The target is the relaxosome protein TraY from Photobacterium profundum.

Target sequence: MLNRTYMQKSKSDTYPTSHVTCFLSSFANKLLEESIGRSKRSKKKEAEIRLADHLDRYTLIPKSKCQYDSENIEYPSSHVTCFLAPTENELLDKTIVGLNPSKKQEAAKRLTEHLIEFISISELGNATKR

Starting nanobody, numbered sequentially along the chain: QVQLVESGGGLVQAGGSLRLSCVVSGSIFNIILSGWYRQAPGKQRELVAAIFPDGSKIYVDSVKGRFTISKDNAKKTVYLQMNSLKPEDTADYFCNLIYREEGLQGVWGQGTQVTVSS

Structure prediction before any mutation:
Amino acid sequence: MLNRTYMQKSKSDTYPTSHVTCFLSSFANKLLEESIGRSKRSKKKEAEIRLADHLDRYTLIPKSKCQYDSENIEYPSSHVTCFLAPTENELLDKTIVGLNPSKKQEAAKRLTEHLIEFISISELGNATKR
Amino acid sequence: QVQLVESGGGLVQAGGSLRLSCVVSGSIFNIILSGWYRQAPGKQRELVAAIFPDGSKIYVDSVKGRFTISKDNAKKTVYLQMNSLKPEDTADYFCNLIYREEGLQGVWGQGTQVTVSS
Repeated sequence: MLNRTYMQKSKSDTYPTSHVTCFLSSFANKLLEESIGRSKRSKKKEAEIRLADHLDRYTLIPKSKCQYDSENIEYPSSHVTCFLAPTENELLDKTIVGLNPSKKQEAAKRLTEHLIEFISISELGNATKR
Repeated sequence: QVQLVESGGGLVQAGGSLRLSCVVSGSIFNIILSGWYRQAPGKQRELVAAIFPDGSKIYVDSVKGRFTISKDNAKKTVYLQMNSLKPEDTADYFCNLIYREEGLQGVWGQGTQVTVSS
């Protein structure tokens, strides 16, 4: 549980869970590896906490998609599979309804943006800006 | 609103050095990442180096120890010092800036060519 207050207030307890595979550029993967080196969490847990926090902060990604990585996400250097609890899964699904990216692409983008914006995040979801 | 202009590219012999500059114009607010990318003909654009507001830096392994990213906030300029250049460093080099507005916003420069002859 990344945010007990948020999870307790979820309106989506009956929404299904899911798994999403985030394909990462070499840059994003380098940031993730450095983050787990600091946090000592597993790669999966680090990615899950960050993705959940991004979904909570940004129900819609602003149009200006960060272009720090190559657009060639189809040939990434790495990937990580994230579990989505009902609330996060519903938030992610709502994001992609008005857009044309795949669920995988949206999740990977959100994880990458989080890694760029926040140097660290605690078990309770308190993220520290760079 | 924000524009980036790269300069400092050119032709250089292997083992030589170049310094790339990226001048940032326009209203800048909450910059959180400044970086250099490169793209060789027929290849994908790749990260070369990035610098964060706290001064921490990221380099791709192939340039580590040879390239140095830095910034001068007073001049609104991001630099890439490239030493011990190799023919495989030949590419278009692009400056990139990420800043925080409502979410992250990105902007690219038009690039500067670096050619390293053997």

Every structure and outcome here is computed, and none rests on a binding measurement.

## Mutant 1: positions 52 and 103

The nanobody takes leucine in place of Phe52 in CDR2 and valine in place of Gly103 in CDR3. The phenylalanine lies against target Leu31 and Arg130, while the glycine only grazes target Tyr58.

The pair is predicted to be harmful, so the starting design stays. No reliable pose emerges, which leaves open whether the cost lies in removing the ring or in stiffening the loop.

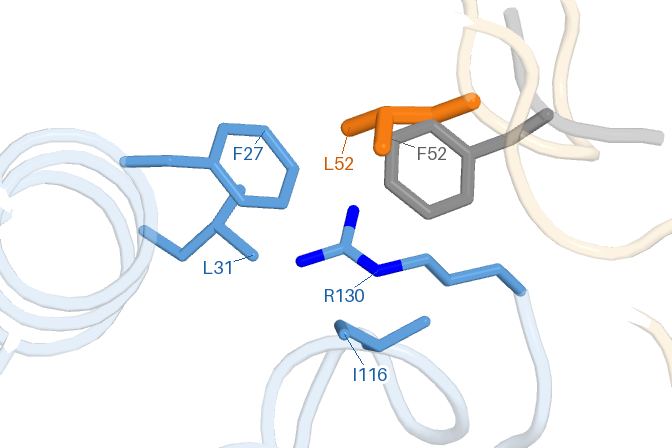
Leucine in place of Phe52, with the old side chain gray, the new one orange, and target Phe27, Leu31, Ile116 and Arg130 blue. The close-ups each come from a single predicted structure, whose polar contacts are dashed; some don't hold up in repeat predictions, and the text doesn't count them.

## Mutant 2: positions 103 and 104

CDR3 receives tryptophan in place of Gly103 and aspartate in place of Leu104. The glycine contributes little contact, but the leucine rests on target Glu113, Ile116 and Glu117 and makes a backbone hydrogen bond to target Ser64.

These substitutions are computed to be strongly unfavorable. The mutant cannot be placed with confidence, though a carboxylate would plausibly be repelled by the glutamates and make a poor partner for Ile116.

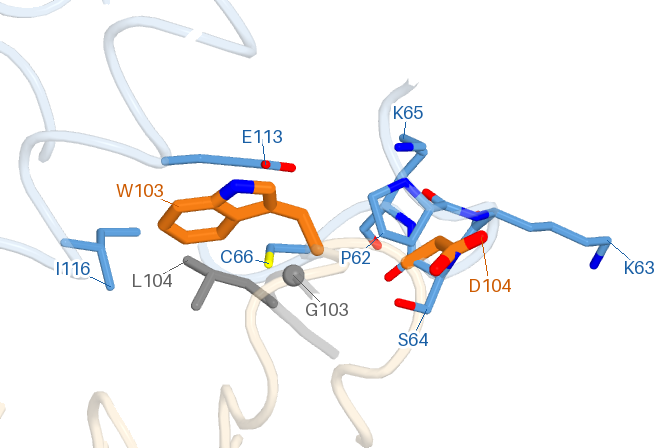
Trp103 and Asp104 overlaid on the earlier pose, near target Ser64, Cys66, Glu113 and Ile116.

## Mutant 3: positions 100 and 104

Here CDR3 has histidine in place of Arg100 and threonine in place of Leu104. The arginine forms a salt bridge with target Glu117, which the leucine also touches, and lies against the like-charged target Lys129.

The result is predicted to be very harmful, and there is no dependable pose to inspect. Histidine, shorter and mostly neutral, probably cannot sustain the salt bridge, and threonine offers less nonpolar surface than leucine.

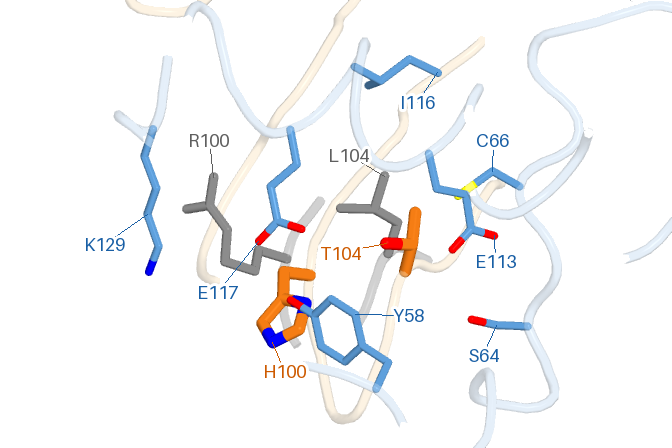
His100 and Thr104 overlaid on the earlier pose, with target Glu113, Ile116, Glu117 and Lys129.

## Mutant 4: positions 54 and 103

This mutant puts phenylalanine in place of Asp54, a CDR2 residue with no lasting target contact, and asparagine in place of Gly103, beside target Tyr58.

Together they are predicted to be deleterious. The pose is uncertain, and the sparse original contacts do not explain the loss.

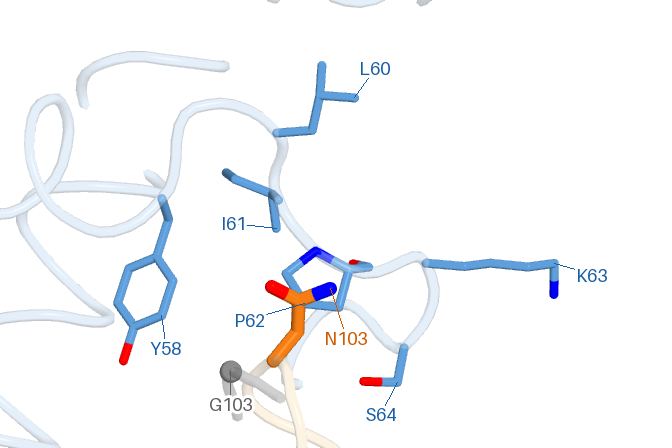
Asparagine in place of Gly103, overlaid on the earlier pose near target Tyr58, Pro62 and Ser64.

## Mutant 5: positions 32 and 104

Leucine goes in place of Ile32, which touches target Ile116 from CDR1. Methionine goes in place of Leu104, on the target helix bearing Glu113, Ile116 and Glu117.

The combination is predicted to be beneficial and becomes the best design so far. Leu32 now meets target Glu117, and Met104 lies against target Cys66 and Glu113, without the hydrogen bond to Ser64. Binder Arg100 leaves target Lys129 to contact target Tyr58 and hydrogen-bond with it. Some of the gain may therefore be indirect, through relief of charge repulsion, and neither substitution can be credited alone.

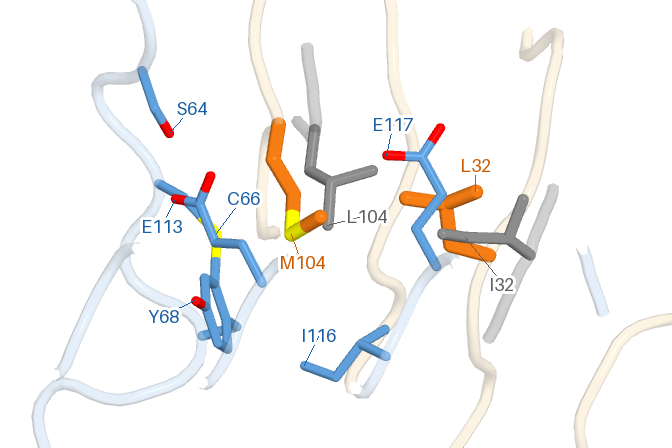
The Leu32 and Met104 substitutions, with target Cys66, Glu113, Ile116 and Glu117.

## Mutant 6: positions 30 and 33

With Leu32 and Met104 retained, CDR1 takes arginine in place of Asn30 and alanine in place of Leu33. The asparagine has no steady partner, whereas the leucine touches target Phe27 and Ile116.

This is computed to be favorable, and both substitutions are carried forward. The local contacts do not say why: Ala33 makes no steady contact, and Arg30 sits near the like charge of target Lys129. Elsewhere, binder Phe52 gains target Phe27, while target Lys30 acquires a backbone hydrogen bond with binder Tyr59 and a salt bridge with binder Asp61. Perhaps the smaller side chain lets the nanobody settle differently, outweighing the loss of Leu32's contact with target Glu117 and Arg100's hydrogen bond to target Tyr58.

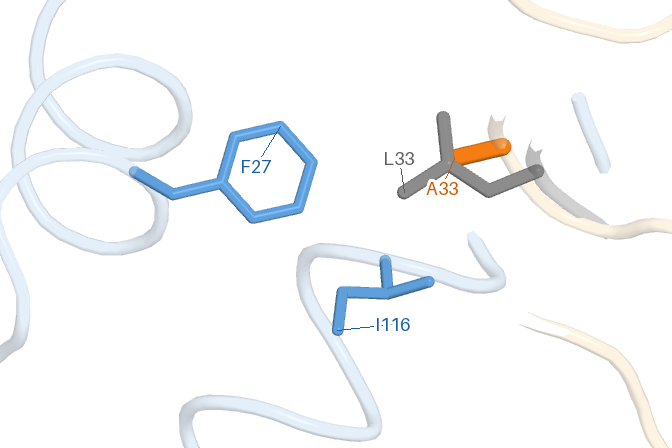
Alanine in place of Leu33, with target Phe27 and Ile116.

## Mutant 7: positions 50 and 104

The substitutions are valine in place of Ala50 in CDR2 and asparagine in place of Met104. In the best design so far, the alanine sits against target Phe27 and the methionine against target Glu113 and Ile116.

They are predicted to be severely deleterious, and no convincing pose is found. Valine may crowd Phe27, while asparagine repeats the short, polar character of the aspartate and threonine tried at 104.

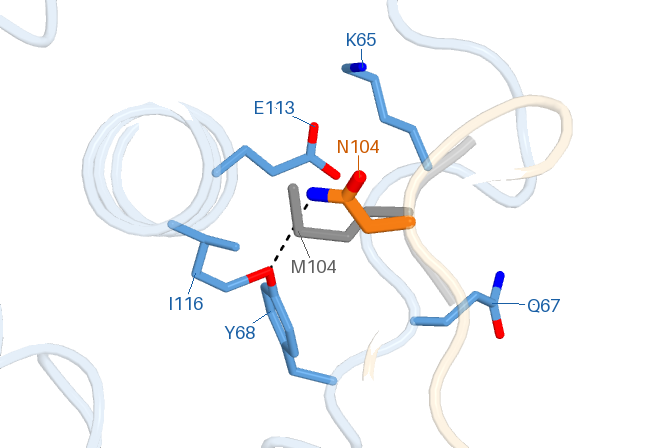
Asparagine in place of Met104, near target Tyr68, Glu113 and Ile116.

## Mutant 8: positions 32 and 58

The nanobody now has tyrosine in place of Leu32, which contacts target Ile116, and valine in place of Ile58, a CDR2 residue lying on target Phe27 and Leu31.

The pair is computed to be highly unfavorable. With no trustworthy pose, the cause is a guess, but adding a bulky phenol is a larger disturbance than trimming a methyl group.

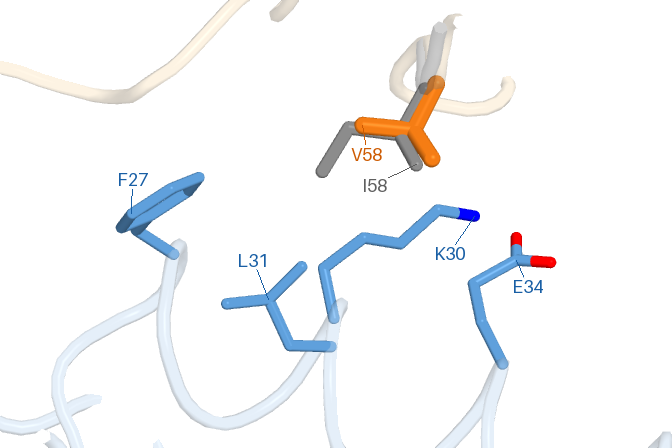
Valine in place of Ile58, overlaid on the earlier pose with target Phe27, Lys30, Leu31 and Glu34.

## Mutant 9: positions 102 and 103

CDR3 carries isoleucine in place of Glu102 and leucine in place of Gly103. Both original residues merely brush target Pro62.

The change is predicted to be very harmful, with the pose left unresolved. Such light contacts cannot account for that; the loop may need glycine's backbone freedom, or tolerate exposed hydrophobic groups poorly.

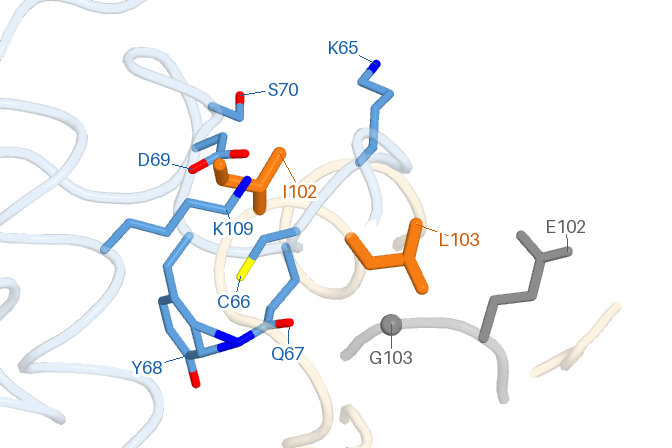
Ile102 and Leu103 overlaid on the earlier pose, near target Lys65 through Ser70 and Lys109.

## Mutant 10: positions 58 and 104

Aspartate is put in place of Ile58, against target Phe27 and Leu31, and leucine returns in place of Met104, against target Glu113 and Ile116.

This mutant is predicted to be strongly deleterious and has no well-defined pose. Since leucine was accommodated at 104 in the starting design, suspicion falls mainly on bringing a charge up to the nonpolar Phe27 and Leu31.

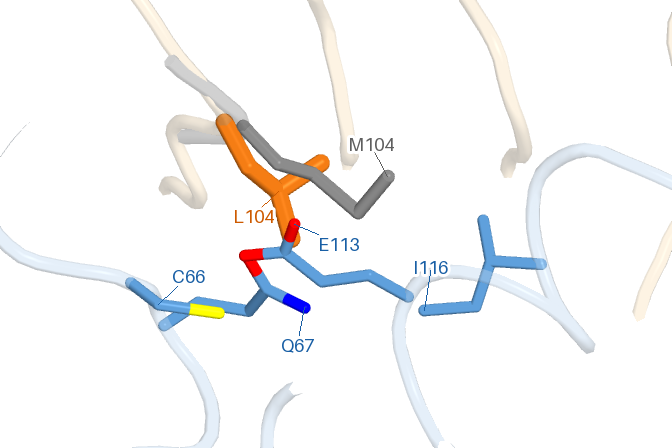
Leucine in place of Met104, overlaid on the earlier pose with target Cys66, Gln67, Glu113 and Ile116.

## Mutant 11: positions 58 and 104

The same sites take valine in place of Ile58, the neighbor of target Phe27 and Leu31, and phenylalanine in place of Met104, the neighbor of target Glu113 and Ile116.

The pairing is predicted to be helpful, making this the best design so far. Phe104 keeps methionine's partners and also reaches target Tyr68. Val58 contacts target Leu31 and Glu34, and binder Ile98 loses target Ile116. The ring plausibly helps by spanning the target's helix and its Tyr68 loop, although its effect is not isolated. Valine can evidently be accommodated at 58, which points toward Tyr32 as the trouble in mutant 8.

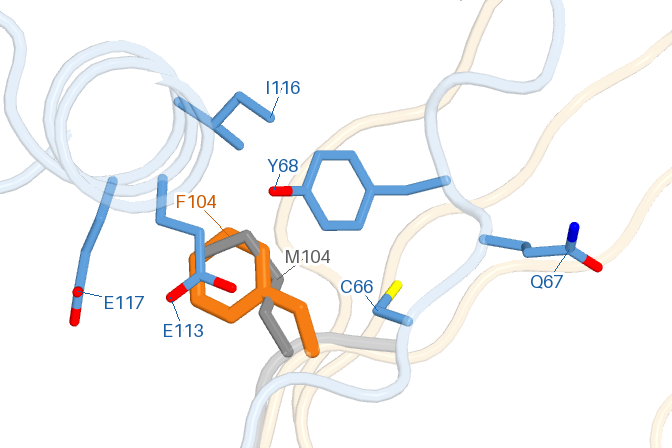
Phenylalanine in place of Met104, among target Tyr68, Glu113, Ile116 and Glu117.

## Mutant 12: positions 52 and 104

On this new background come threonine in place of Phe52 and methionine in place of Phe104. The first ring touches target Phe27, Leu31 and Arg130, and the second touches target Tyr68, Glu113 and Ile116.

Removing both is computed to be strongly unfavorable. Thr52 retains only Arg130, and Met104 gives up Tyr68 while making a backbone hydrogen bond to target Ser64. Binder Leu47 also loses target Ser26 and Lys30. A new salt bridge from binder Asp54 to target Arg130 apparently cannot make up for the lost packing.

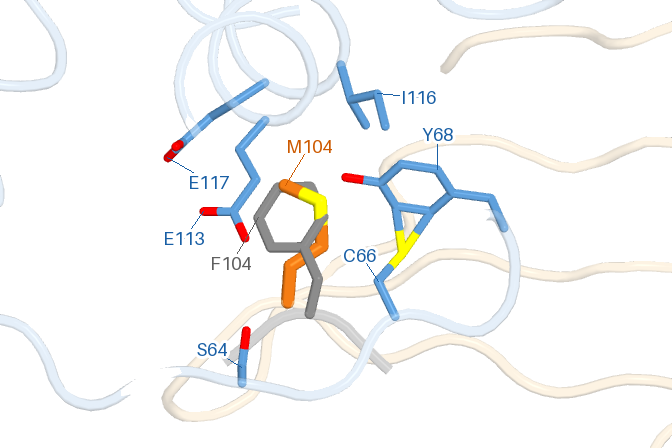
Methionine in place of Phe104, with target Ser64, Tyr68, Glu113 and Ile116.

## Mutant 13: positions 104 and 106

Methionine in place of Phe104 is now paired with lysine in place of Gly106. The ring spans target Tyr68, Glu113 and Ile116, and the CDR3 glycine skims target Cys66 and Tyr68.

The outcome is predicted to be harmful. Met104 again lacks Tyr68, and Lys106 hardly reaches target Glu71, though binder Tyr37 gains a hydrogen bond to target Glu74. The loss is smaller than in mutant 12, which suggests that keeping Phe52 matters, unless the lysine itself compensates.

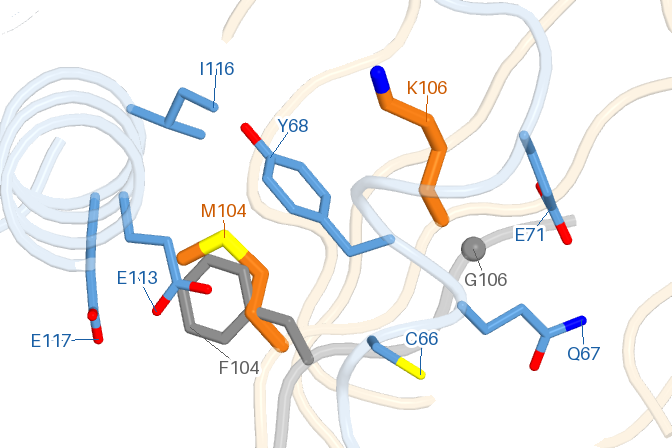
The Met104 and Lys106 substitutions, near target Tyr68, Glu71, Glu113 and Ile116.

## Mutant 14: positions 52 and 104

This mutant combines threonine in place of Phe52 with leucine in place of Phe104. The old rings cover, respectively, target Phe27, Leu31 and Arg130, and target Tyr68, Glu113 and Ile116.

It is predicted to be highly deleterious. Thr52 holds only Phe27 and Leu104 only Glu113. Binder Val58 comes away from target Leu31 and Glu34, and binder Tyr59 loses its hydrogen bond to target Lys30, so the smaller side chains seem to unsettle the neighboring interface too.

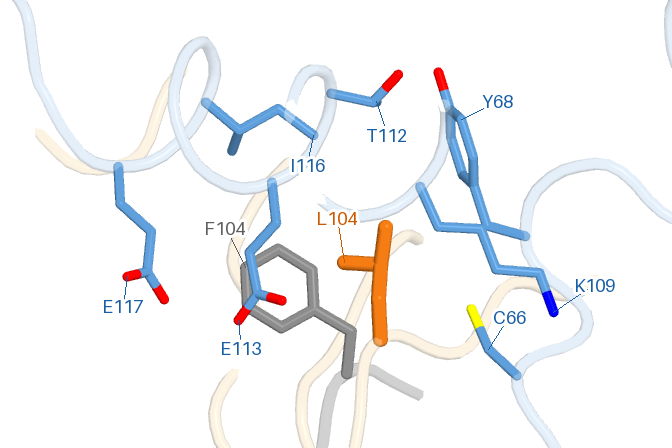
Leucine in place of Phe104, with target Tyr68, Thr112, Glu113 and Ile116.

## Mutant 15: positions 103 and 104

CDR3 takes alanine in place of Gly103, now without a steady target partner, and tryptophan in place of Phe104, which rests on target Tyr68, Glu113 and Ile116.

The enlargement is computed to be very unfavorable. Trp104 meets target Glu113 and Glu117 but neither Tyr68 nor Ile116, and Ala103 finds no lasting contact. The indole may fit the site poorly. The alanine could equally be responsible, since every mutant replacing Gly103 has fared worse, albeit always with a second substitution.

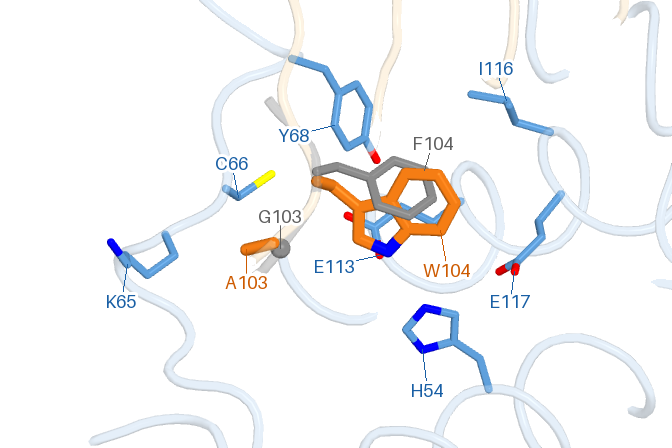
The Ala103 and Trp104 substitutions, with target Tyr68, Glu113, Ile116 and Glu117.

## Mutant 16: positions 52 and 104

Isoleucine goes in place of Phe52, against target Phe27, Leu31 and Arg130, and methionine in place of Phe104, between target Tyr68 and the Glu113 helix.

Together they are predicted to be very harmful. Ile52 keeps Phe27 and Arg130 but misses Leu31. Met104 shifts to target Lys109, Thr112 and Glu113, with a backbone hydrogen bond to the last, and binder Val58 and Tyr59 lose the same contacts as in mutant 14. Hydrophobicity alone seems insufficient to stand in for this pair of rings.

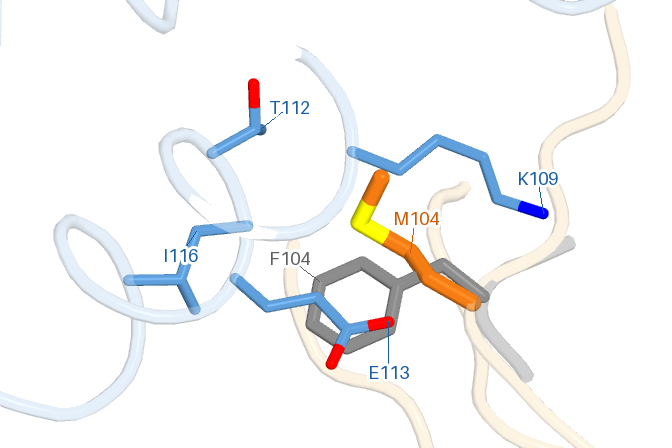
Methionine in place of Phe104, with the old binder overlaid on the new pose beside target Lys109, Thr112, Glu113 and Ile116.

## Mutant 17: positions 53 and 105

Tryptophan is put in place of both Pro53 in CDR2 and Gln105 in CDR3. The proline lightly touches target Arg130, and the glutamine just reaches target Lys65 and Cys66.

The added bulk is predicted to be strongly deleterious. Trp53 still only grazes Arg130. Trp105 settles against target Lys65 and Gln67, but binder Phe104 loses target Tyr68. A peripheral contact may thus have displaced a more useful one, and removing the proline may also loosen CDR2.

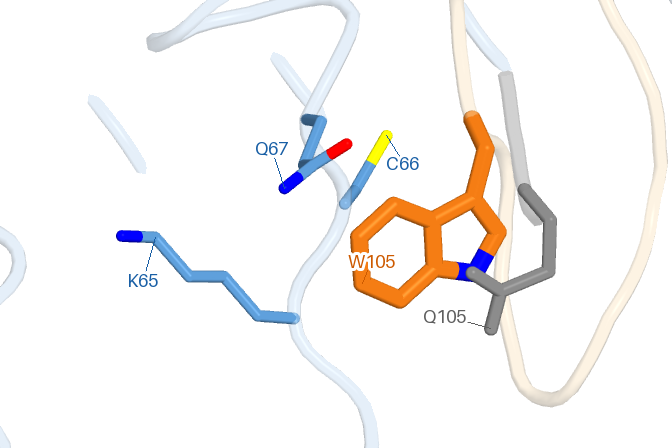
Tryptophan in place of Gln105, beside target Lys65, Cys66 and Gln67.

## The best design and what TraY favors

The best design overall is mutant 11, which differs from the start by Arg30, Leu32, Ala33, Val58 and Phe104. It is computed to be far more favorable than the starting nanobody, with moderate confidence in its modelled interface.

Its sequence is: QVQLVESGGGLVQAGGSLRLSCVVSGSIFRILASGWYRQAPGKQRELVAAIFPDGSKVYVDSVKGRFTISKDNAKKTVYLQMNSLKPEDTADYFCNLIYREEGFQGVWGQGTQVTVSS

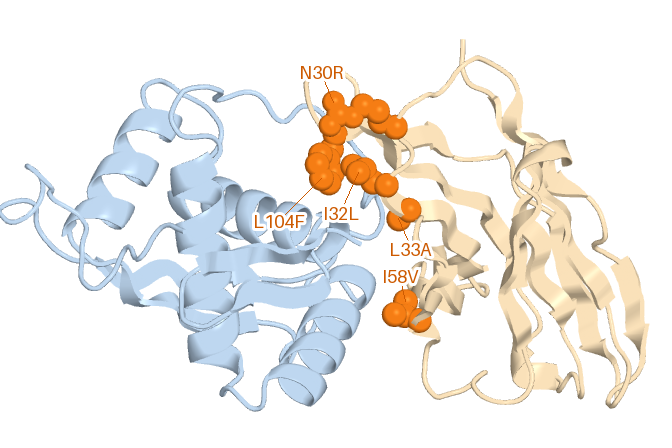
The whole final complex, with the target pale blue, the binder pale orange and the side chains that differ from the start as orange spheres.

The predictions favor a binder that covers target Phe27 and Leu31 with nonpolar side chains. Binder Phe52 touches both and reaches target Arg130, supported by Leu47, a small Ala50 and an aliphatic residue at 58. In CDR3 they favor phenylalanine at 104, spanning target Tyr68, Glu113 and Ile116, with binder Ile98 linking target Tyr68 and Phe27.

Around this packing, the favored design keeps salt bridges from binder Arg100 to target Glu117 and from binder Asp61 to target Lys30. Backbone hydrogen bonds join binder Leu47, Asp54 and Tyr59 to target Ser26, Arg130 and Lys30, respectively. In CDR1, Arg30, Leu32 and Ala33 accompany the gains with little direct packing.

The predictions disfavor short polar residues or tryptophan at 104, loss of the ring at 52, aspartate at 58, replacement of Gly103, and bulky additions at the rim. Because the substitutions all came in pairs, each single-position preference is an inference, best supported where it recurs, at 52, 103 and 104.